# Reshaping a minibinder against a turtle SH2 domain-containing protein

The target, an SH2 domain-containing protein from Testudines, possibly just one domain of it: SRLPSAPQDPGMQDQAWYAGSCDRHLADSPPLPQDSAFMVRQSSGQGWNQPFTLAVLYKGHVYNIPIRYVESSRQYALGKDGKSREERFDSVAGIIQHYREHPLVLIEGSSASRAHTCLLFPVKP

The starting design, a minibinder of 71 residues: NNIPEYLMTEPQKLKLMEKRMKYWRDYYKKEGEDAKQVYLAMLRNHGKVKYKDYPEVRKLIKKEIKEVEAQ

The predicted pose of the binder on its target:
Amino acid sequence: SRLPSAPQDPGMQDQAWYAGSCDRHLADSPPLPQDSAFMVRQSSGQGWNQPFTLAVLYKGHVYNIPIRYVESSRQYALGKDGKSREERFDSVAGIIQHYREHPLVLIEGSSASRAHTCLLFPVKP
Amino acid sequence: NNIPEYLMTEPQKLKLMEKRMKYWRDYYKKEGEDAKQVYLAMLRNHGKVKYKDYPEVRKLIKKEIKEVEAQ
Repeated sequence: SRLPSAPQDPGMQDQAWYAGSCDRHLADSPPLPQDSAFMVRQSSGQGWNQPFTLAVLYKGHVYNIPIRYVESSRQYALGKDGKSREERFDSVAGIIQHYREHPLVLIEGSSASRAHTCLLFPVKP
Repeated sequence: NNIPEYLMTEPQKLKLMEKRMKYWRDYYKKEGEDAKQVYLAMLRNHGKVKYKDYPEVRKLIKKEIKEVEAQ
């Protein structure tokens, strides 16, 4: 039998924020027109259980945040490398719904500064 | 506590919104002006779109915006 290569979420294609598989140009320059605009796309990486990427605009900078799939619990987690207390969600839509109503903290590279945002304007290119 | 929000009555939505407002107030008072402006943006968007058909929630949101802006 074959194992699925990536999780399938049949409800995602209908979401106002899901871009699906997008080309390199769109991934490098997502059409996010204002702060707190966001979209979700398939990640180009493989073998890392990182099937999707959340892109959000804040103060002129696009933040690309991995959405990981945790096989043992069949849940999703937002951000890099899980901690023992990380929040996990049954669906990508659950992640999006949560951060539309709660602050999302963004850390830019080696900078000590933090960006505080919220997911307000869904984009589907 | 596990009722999806779209199934809640308006009084239940009000209670949930008051809890979220307390969380956001504690958050932006600790984190600063940028967080406060994000909160105001969220409140304006939700009052216009998410709670379009819920007048008591919209009234609560308008009151909160006024109070936050006055600080």

The site brought together several pieces of the target. A helix supplied Arg100 and Glu101, followed by His102 and Pro103 in a loop. Strands contributed Tyr58, Val105, His116 and Thr117, and further loop residues included Lys59, Arg114, Cys118 and Leu120.

The binder met this surface mainly with two helices, the first presenting Arg20, Tyr23, Trp24 and Tyr27, the second Asp34, Ala35, Val38, Met42, His46 and Lys50. Each variant was built on the best design so far and compared with it. All the structures and binding changes described here are a computer's predictions, not laboratory observations.

## A35K

With A35K, predicted binding was far weaker. The binder's Ala35, in the second helix, had rested against the target's His116, and with lysine there the model found no reliable bound arrangement. Alanine offers just a methyl group, whereas lysine is long and charged, so the likely problem was a lack of room. The starting design stayed in place.

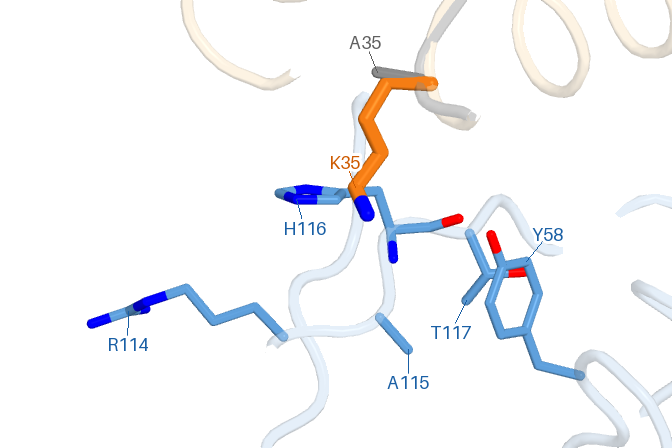
A35K laid onto the earlier design's pose near target Tyr58, His116 and Thr117, with the old side chain gray, the new one orange and target residues blue. These views use one predicted model apiece and draw its polar contacts as dashes; the text counts only contacts that most of the models share.

## Y23N/W24V

The double replacement Y23N/W24V was predicted to be very harmful. In the binder's first helix, Tyr23 had lain against the target's His102 and Pro103. Trp24 had touched both of those, along with Glu101 and Cys118, and had made a hydrogen bond to the Glu101 backbone.

The variant had no dependable placement on the target. Losing two broad aromatic surfaces probably left this patch poorly covered, though the blame could not be divided between the replacements.

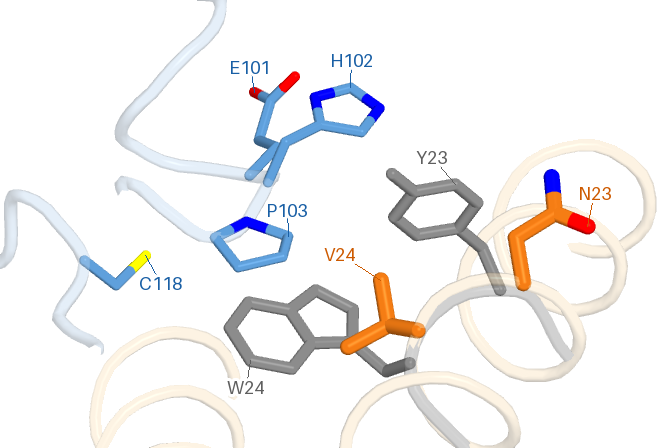
Y23N/W24V laid onto the earlier design's pose, with target Glu101, His102, Pro103 and Cys118.

## Y6S/W24R

Y6S/W24R also made predicted binding much weaker. The binder's Tyr6 sat in a loop and had no consistent contact with the target, which made the loss of Trp24 the more natural suspect. Arginine can donate hydrogen bonds, but it lacks tryptophan's rigid, largely nonpolar double ring. No trustworthy complex emerged, and a contribution from Ser6 could not be excluded.

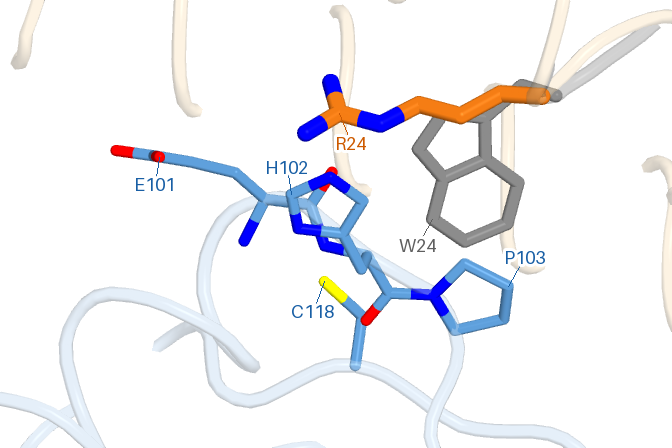
W24R from Y6S/W24R, laid onto the earlier design's pose beside target Glu101, His102, Pro103 and Cys118.

## Y23R

On its own, Y23R was predicted to be harmful. The binder's new Arg23 still touched the target's His102 and even formed a hydrogen bond with it, but the tyrosine's contact with Pro103 was gone. Elsewhere, binder Asn45 came up against target Leu120.

Aromatic rings sit well against proline, and that fit was apparently worth more than what was gained. A new hydrogen bond need not improve a design, since polar groups must give up their bonds to water to make it.

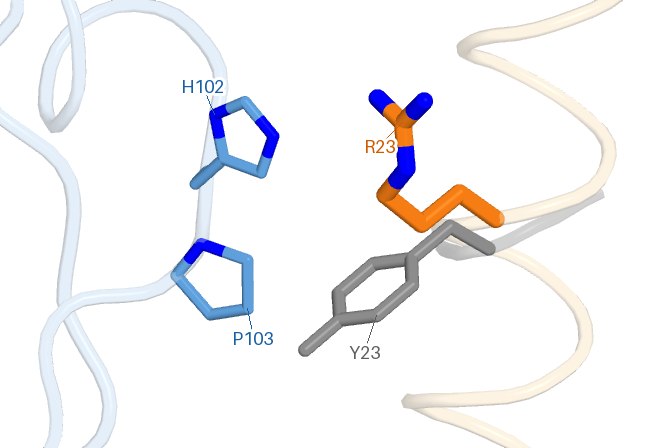
Y23R beside the target's His102 and Pro103.

## E31M

Predicted binding became far weaker with E31M. Glu31, in the loop between the binder's two interface helices, had leaned on the target's His116. Methionine is of similar length but lacks the carboxylate, and the model could not settle on a position for this variant. The location may call for a polar or acidic group, although the original contact alone did not explain so large a loss.

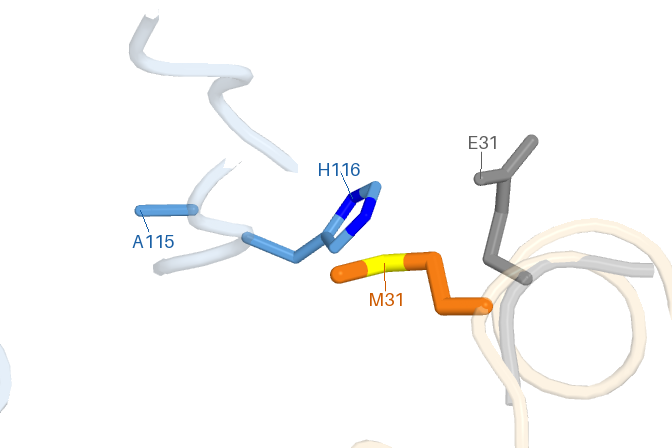
E31M laid onto the earlier design's pose, near target Ala115 and His116.

## W24F

W24F, a single replacement, was predicted to be severely harmful. Phenylalanine kept the binder's position 24 aromatic, yet the bound arrangement became uncertain. Its smaller ring has no NH to donate to the backbone of target Glu101, and less surface to spread across His102, Pro103 and Cys118. Together with the valine and arginine variants, this suggested that the site needed tryptophan's particular combination of size, shape and hydrogen bonding.

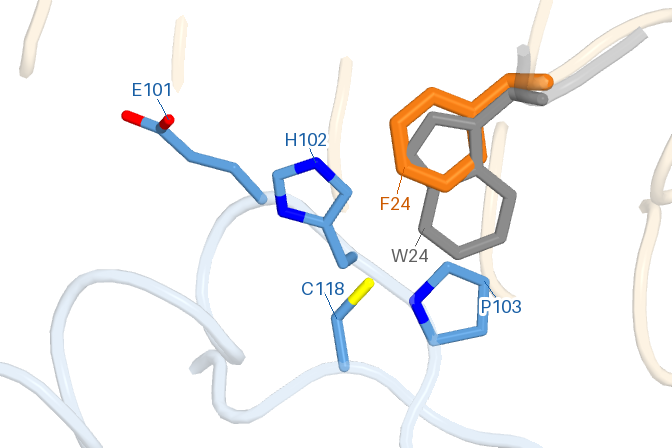
W24F with the target's Glu101, His102, Pro103 and Cys118.

## V38A

With V38A, predicted binding was stronger. Val38, in the binder's second helix, had touched the target's Thr117 and Cys118, and alanine kept only the Thr117 contact. One helical turn away, however, binder Asp34 gained hydrogen bonds to target Tyr58 and to the backbone of His116.

Trimming the branched side chain plausibly let this end of the helix seat itself better, and alanine also favors a helix more than valine does. This variant became the best design so far, and Ala38 was carried forward.

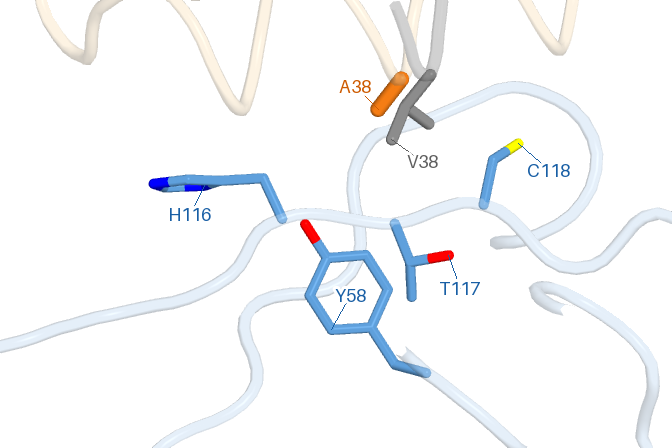
V38A with the target's Tyr58, His116, Thr117 and Cys118.

## A35G

A35G was predicted to be very harmful. It removed the binder methyl group that had met the target's His116, and no credible complex remained. Glycine both leaves a gap and makes a helix more flexible, so either effect could have mattered. With lysine also poorly tolerated, position 35 appeared to need a side chain that was small but still present.

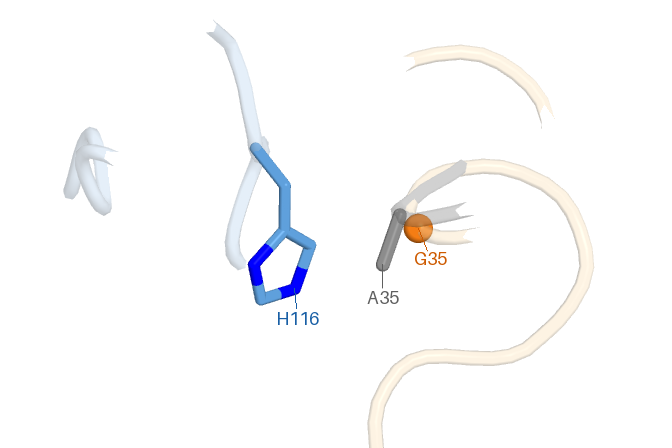
A35G laid onto the earlier design's pose, next to target His116.

## Y27R/M42T

For Y27R/M42T, predicted binding was much weaker. The binder's Tyr27, in the first helix, had lain against target Pro103 and His116 and had hydrogen-bonded to the histidine. Met42, in the second helix, had reached across Glu101, Cys118 and Leu120.

The variant could not be placed with any certainty. Trading a ring for a flexible charged chain, and a long nonpolar chain for a short polar one, may have undermined the grip of both helices, but neither replacement was tested alone.

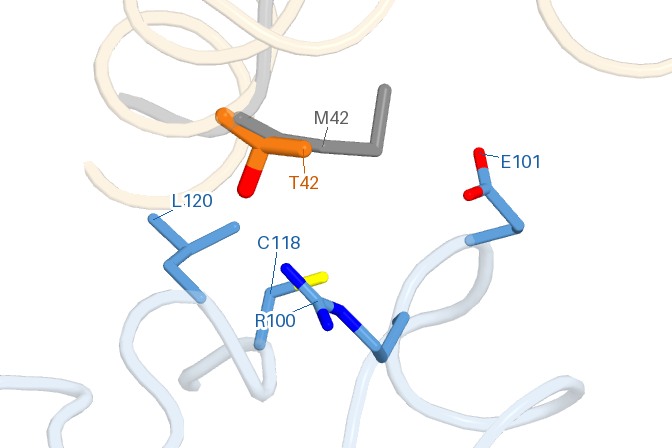
M42T from Y27R/M42T, laid onto the earlier design's pose with target Arg100, Glu101, Cys118 and Leu120.

## Y27F/M42Y

At the same two positions, Y27F/M42Y was predicted to be helpful. The binder's Phe27 gave up the hydrogen bond to target His116, but stayed against that residue and Pro103 while also reaching the nonpolar Val105. Tyr42 kept methionine's contacts with Glu101 and Cys118, let go of Leu120, and added a hydrogen bond to Glu101.

The surroundings adjusted too. Binder Glu31 and Asp34 each gained a hydrogen bond to His116, and Ala38 now touched it. Meanwhile, Trp24 no longer pressed against Glu101, though it kept its backbone hydrogen bond, and binder His46 lost its bond to the backbone of target Arg100.

Removing the hydroxyl at position 27 may have freed His116 for acidic partners, while the new hydroxyl at 42 suited Glu101. The credit belonged to the pair, and both replacements joined Ala38 in the best design so far.

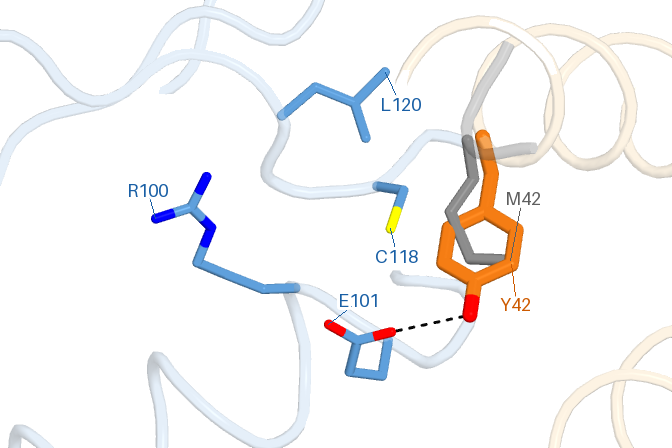
M42Y from Y27F/M42Y, with target Arg100, Glu101, Cys118 and Leu120.

## Y42R

Y42R left predicted binding far weaker. The binder's Tyr42 had combined a hydrogen bond to target Glu101 with close contact against that residue and Cys118, and arginine yielded no convincing complex. A positive charge beside a glutamate can look attractive, but this spot was partly nonpolar, and binder Arg20 and Lys50 already paired with Glu101. Another charge may have cost more than it offered.

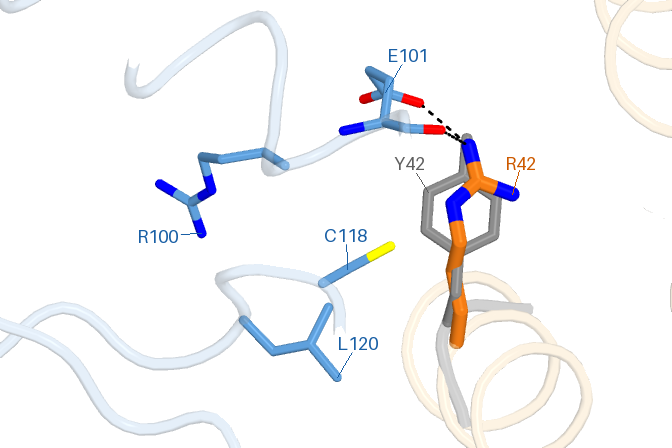
Y42R with the target's Arg100, Glu101, Cys118 and Leu120.

## R20K/Y23V

The combination R20K/Y23V was predicted to be harmful. Lys20 preserved the binder's contact and salt bridge with target Glu101, but Val23 only grazed His102 and did not reach Pro103. Binder His46 regained its hydrogen bond to the Arg100 backbone while losing close contact with Glu101.

The lost ring at position 23 was the likelier cause, in line with Y23R, though this variant did not separate the two replacements.

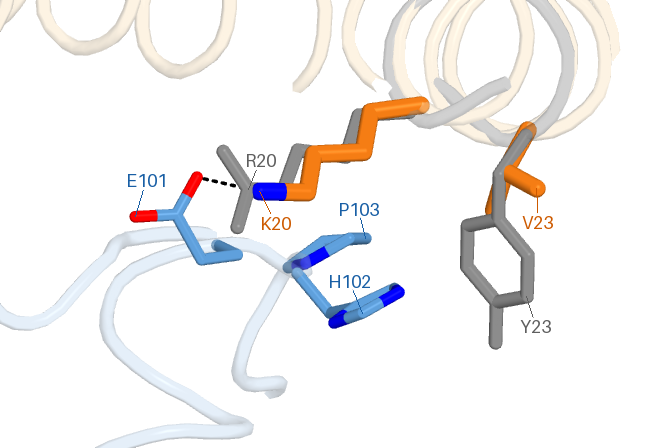
R20K/Y23V near the target's Glu101, His102 and Pro103.

## R20T

R20T was predicted to be harmless, with binding about unchanged. The short threonine in the binder's first helix hardly reached target Glu101, so the salt bridge disappeared, and binder His46 also lost its close contact with that glutamate. The bridge seemed dispensable, perhaps because Glu101 had other partners. With no clear gain, the best design so far kept Arg20.

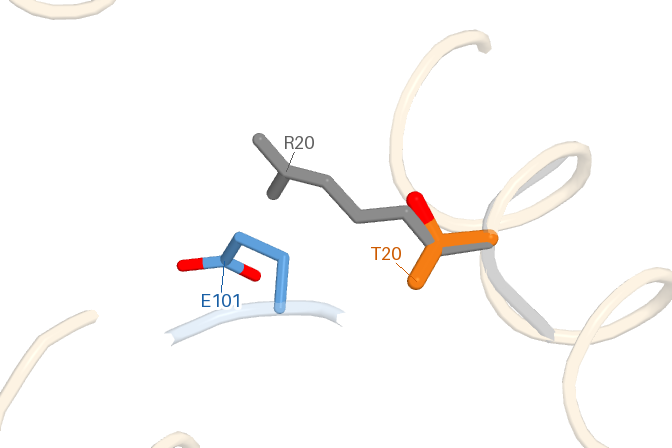
R20T near target Glu101, with the old binder laid onto the new pose.

## K50R

Predicted binding was essentially the same with K50R. Arginine in the binder's second helix maintained the salt bridge to target Glu101, but also brought its positive charge near target Arg100. Any repulsion was apparently small or offset, and either basic residue seemed to serve. Lys50 was retained.

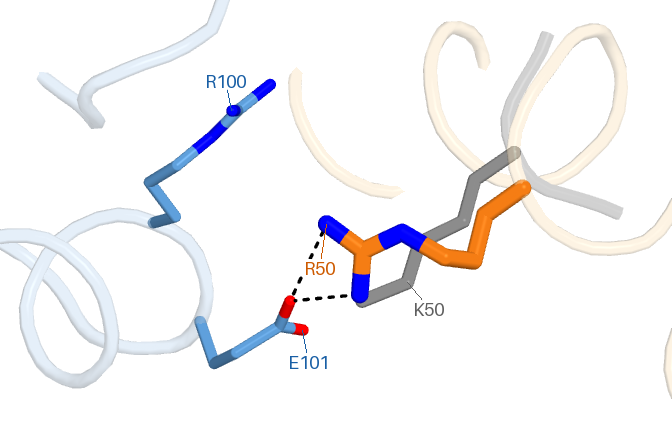
K50R with the target's Arg100 and Glu101.

## Y42L

With Y42L, predicted binding was weaker. Leucine touched the target's Glu101, Cys118 and Leu120, much as methionine had, but could not form tyrosine's hydrogen bond. In addition, binder Trp24 lost contact with Cys118, and binder His46 lost both its hydrogen bond and its close contact with Glu101. Tyrosine thus seemed to support its neighbors in a way that a purely nonpolar chain did not.

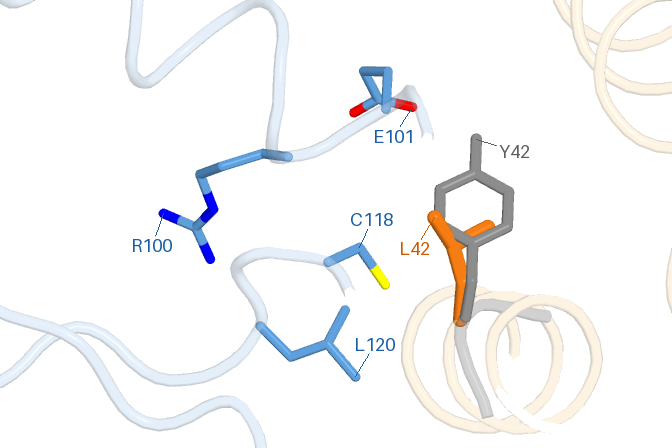
Y42L among target Arg100, Glu101, Cys118 and Leu120.

## Y42H

Y42H was likewise predicted to be harmful. The binder's histidine ring still lay against target Glu101 and Cys118, but the hydrogen bond to Glu101 was missing. Histidine is shorter than tyrosine and probably could not put a donor in the same place, so a polar ring alone was not enough.

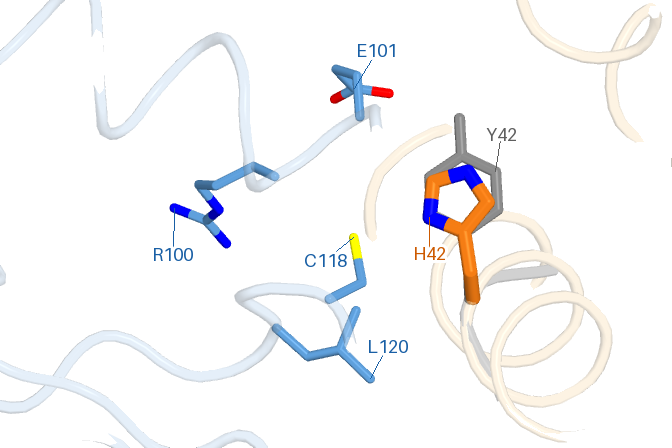
Y42H beside target Arg100, Glu101, Cys118 and Leu120.

## Y42K

Y42K made predicted binding much weaker. As with arginine, the model gave no reliable placement once the binder's Tyr42 had left its spot against target Glu101 and Cys118. Both flexible, positively charged chains fared worse than leucine or histidine, suggesting that this position needed a snug fit more than an opposite charge.

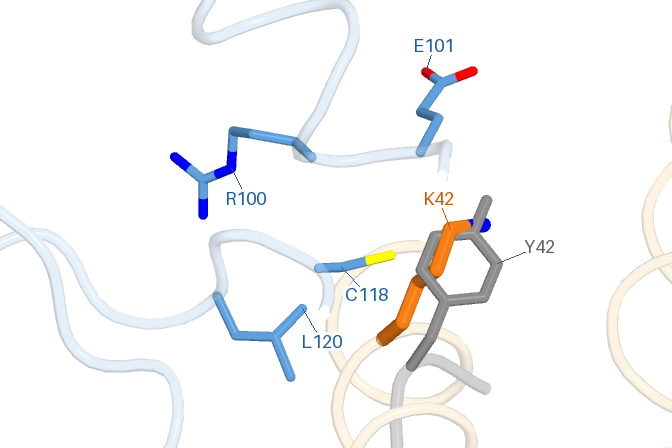
Y42K with the target's Arg100, Glu101, Cys118 and Leu120.

## The final design

The best design overall carried Y27F/V38A/M42Y. Its predicted binding was far stronger than that of the start, and its interface was modelled with confidence.

Its sequence: NNIPEYLMTEPQKLKLMEKRMKYWRDFYKKEGEDAKQAYLAYLRNHGKVKYKDYPEVRKLIKKEIKEVEAQ

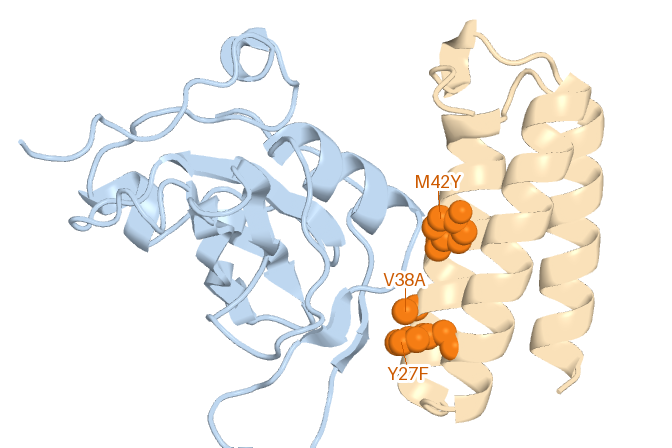
The whole final complex, with the target pale blue, the binder pale orange and the side chains that differ from the start as orange spheres.

## What the target wanted from a binder

The predictions favored an aromatic face on the binder's first helix. Trp24 covered target His102, Pro103 and Cys118 while bonding to the Glu101 backbone, and Tyr23 lay over His102 and Pro103. Phe27, adopted together with Tyr42, bridged Pro103, Val105 and His116.

Around target His116, they favored alanines at binder positions 35 and 38, flanked by acidic residues. In the final design, Glu31 and Asp34 both hydrogen-bonded to His116 and formed salt bridges with target Arg114 and Lys59, respectively, though Asp34 was never varied. At position 42, the preferred side chain was tyrosine, with its ring against Cys118 and its hydroxyl able to reach Glu101. Positions 20 and 50 were more forgiving.

The predictions argued against giving up the rings at 23 or 24, even for phenylalanine at 24, and against lysine or glycine at 35 and methionine at 31. They also disfavored a positive charge at 42, however inviting the neighboring glutamate looked.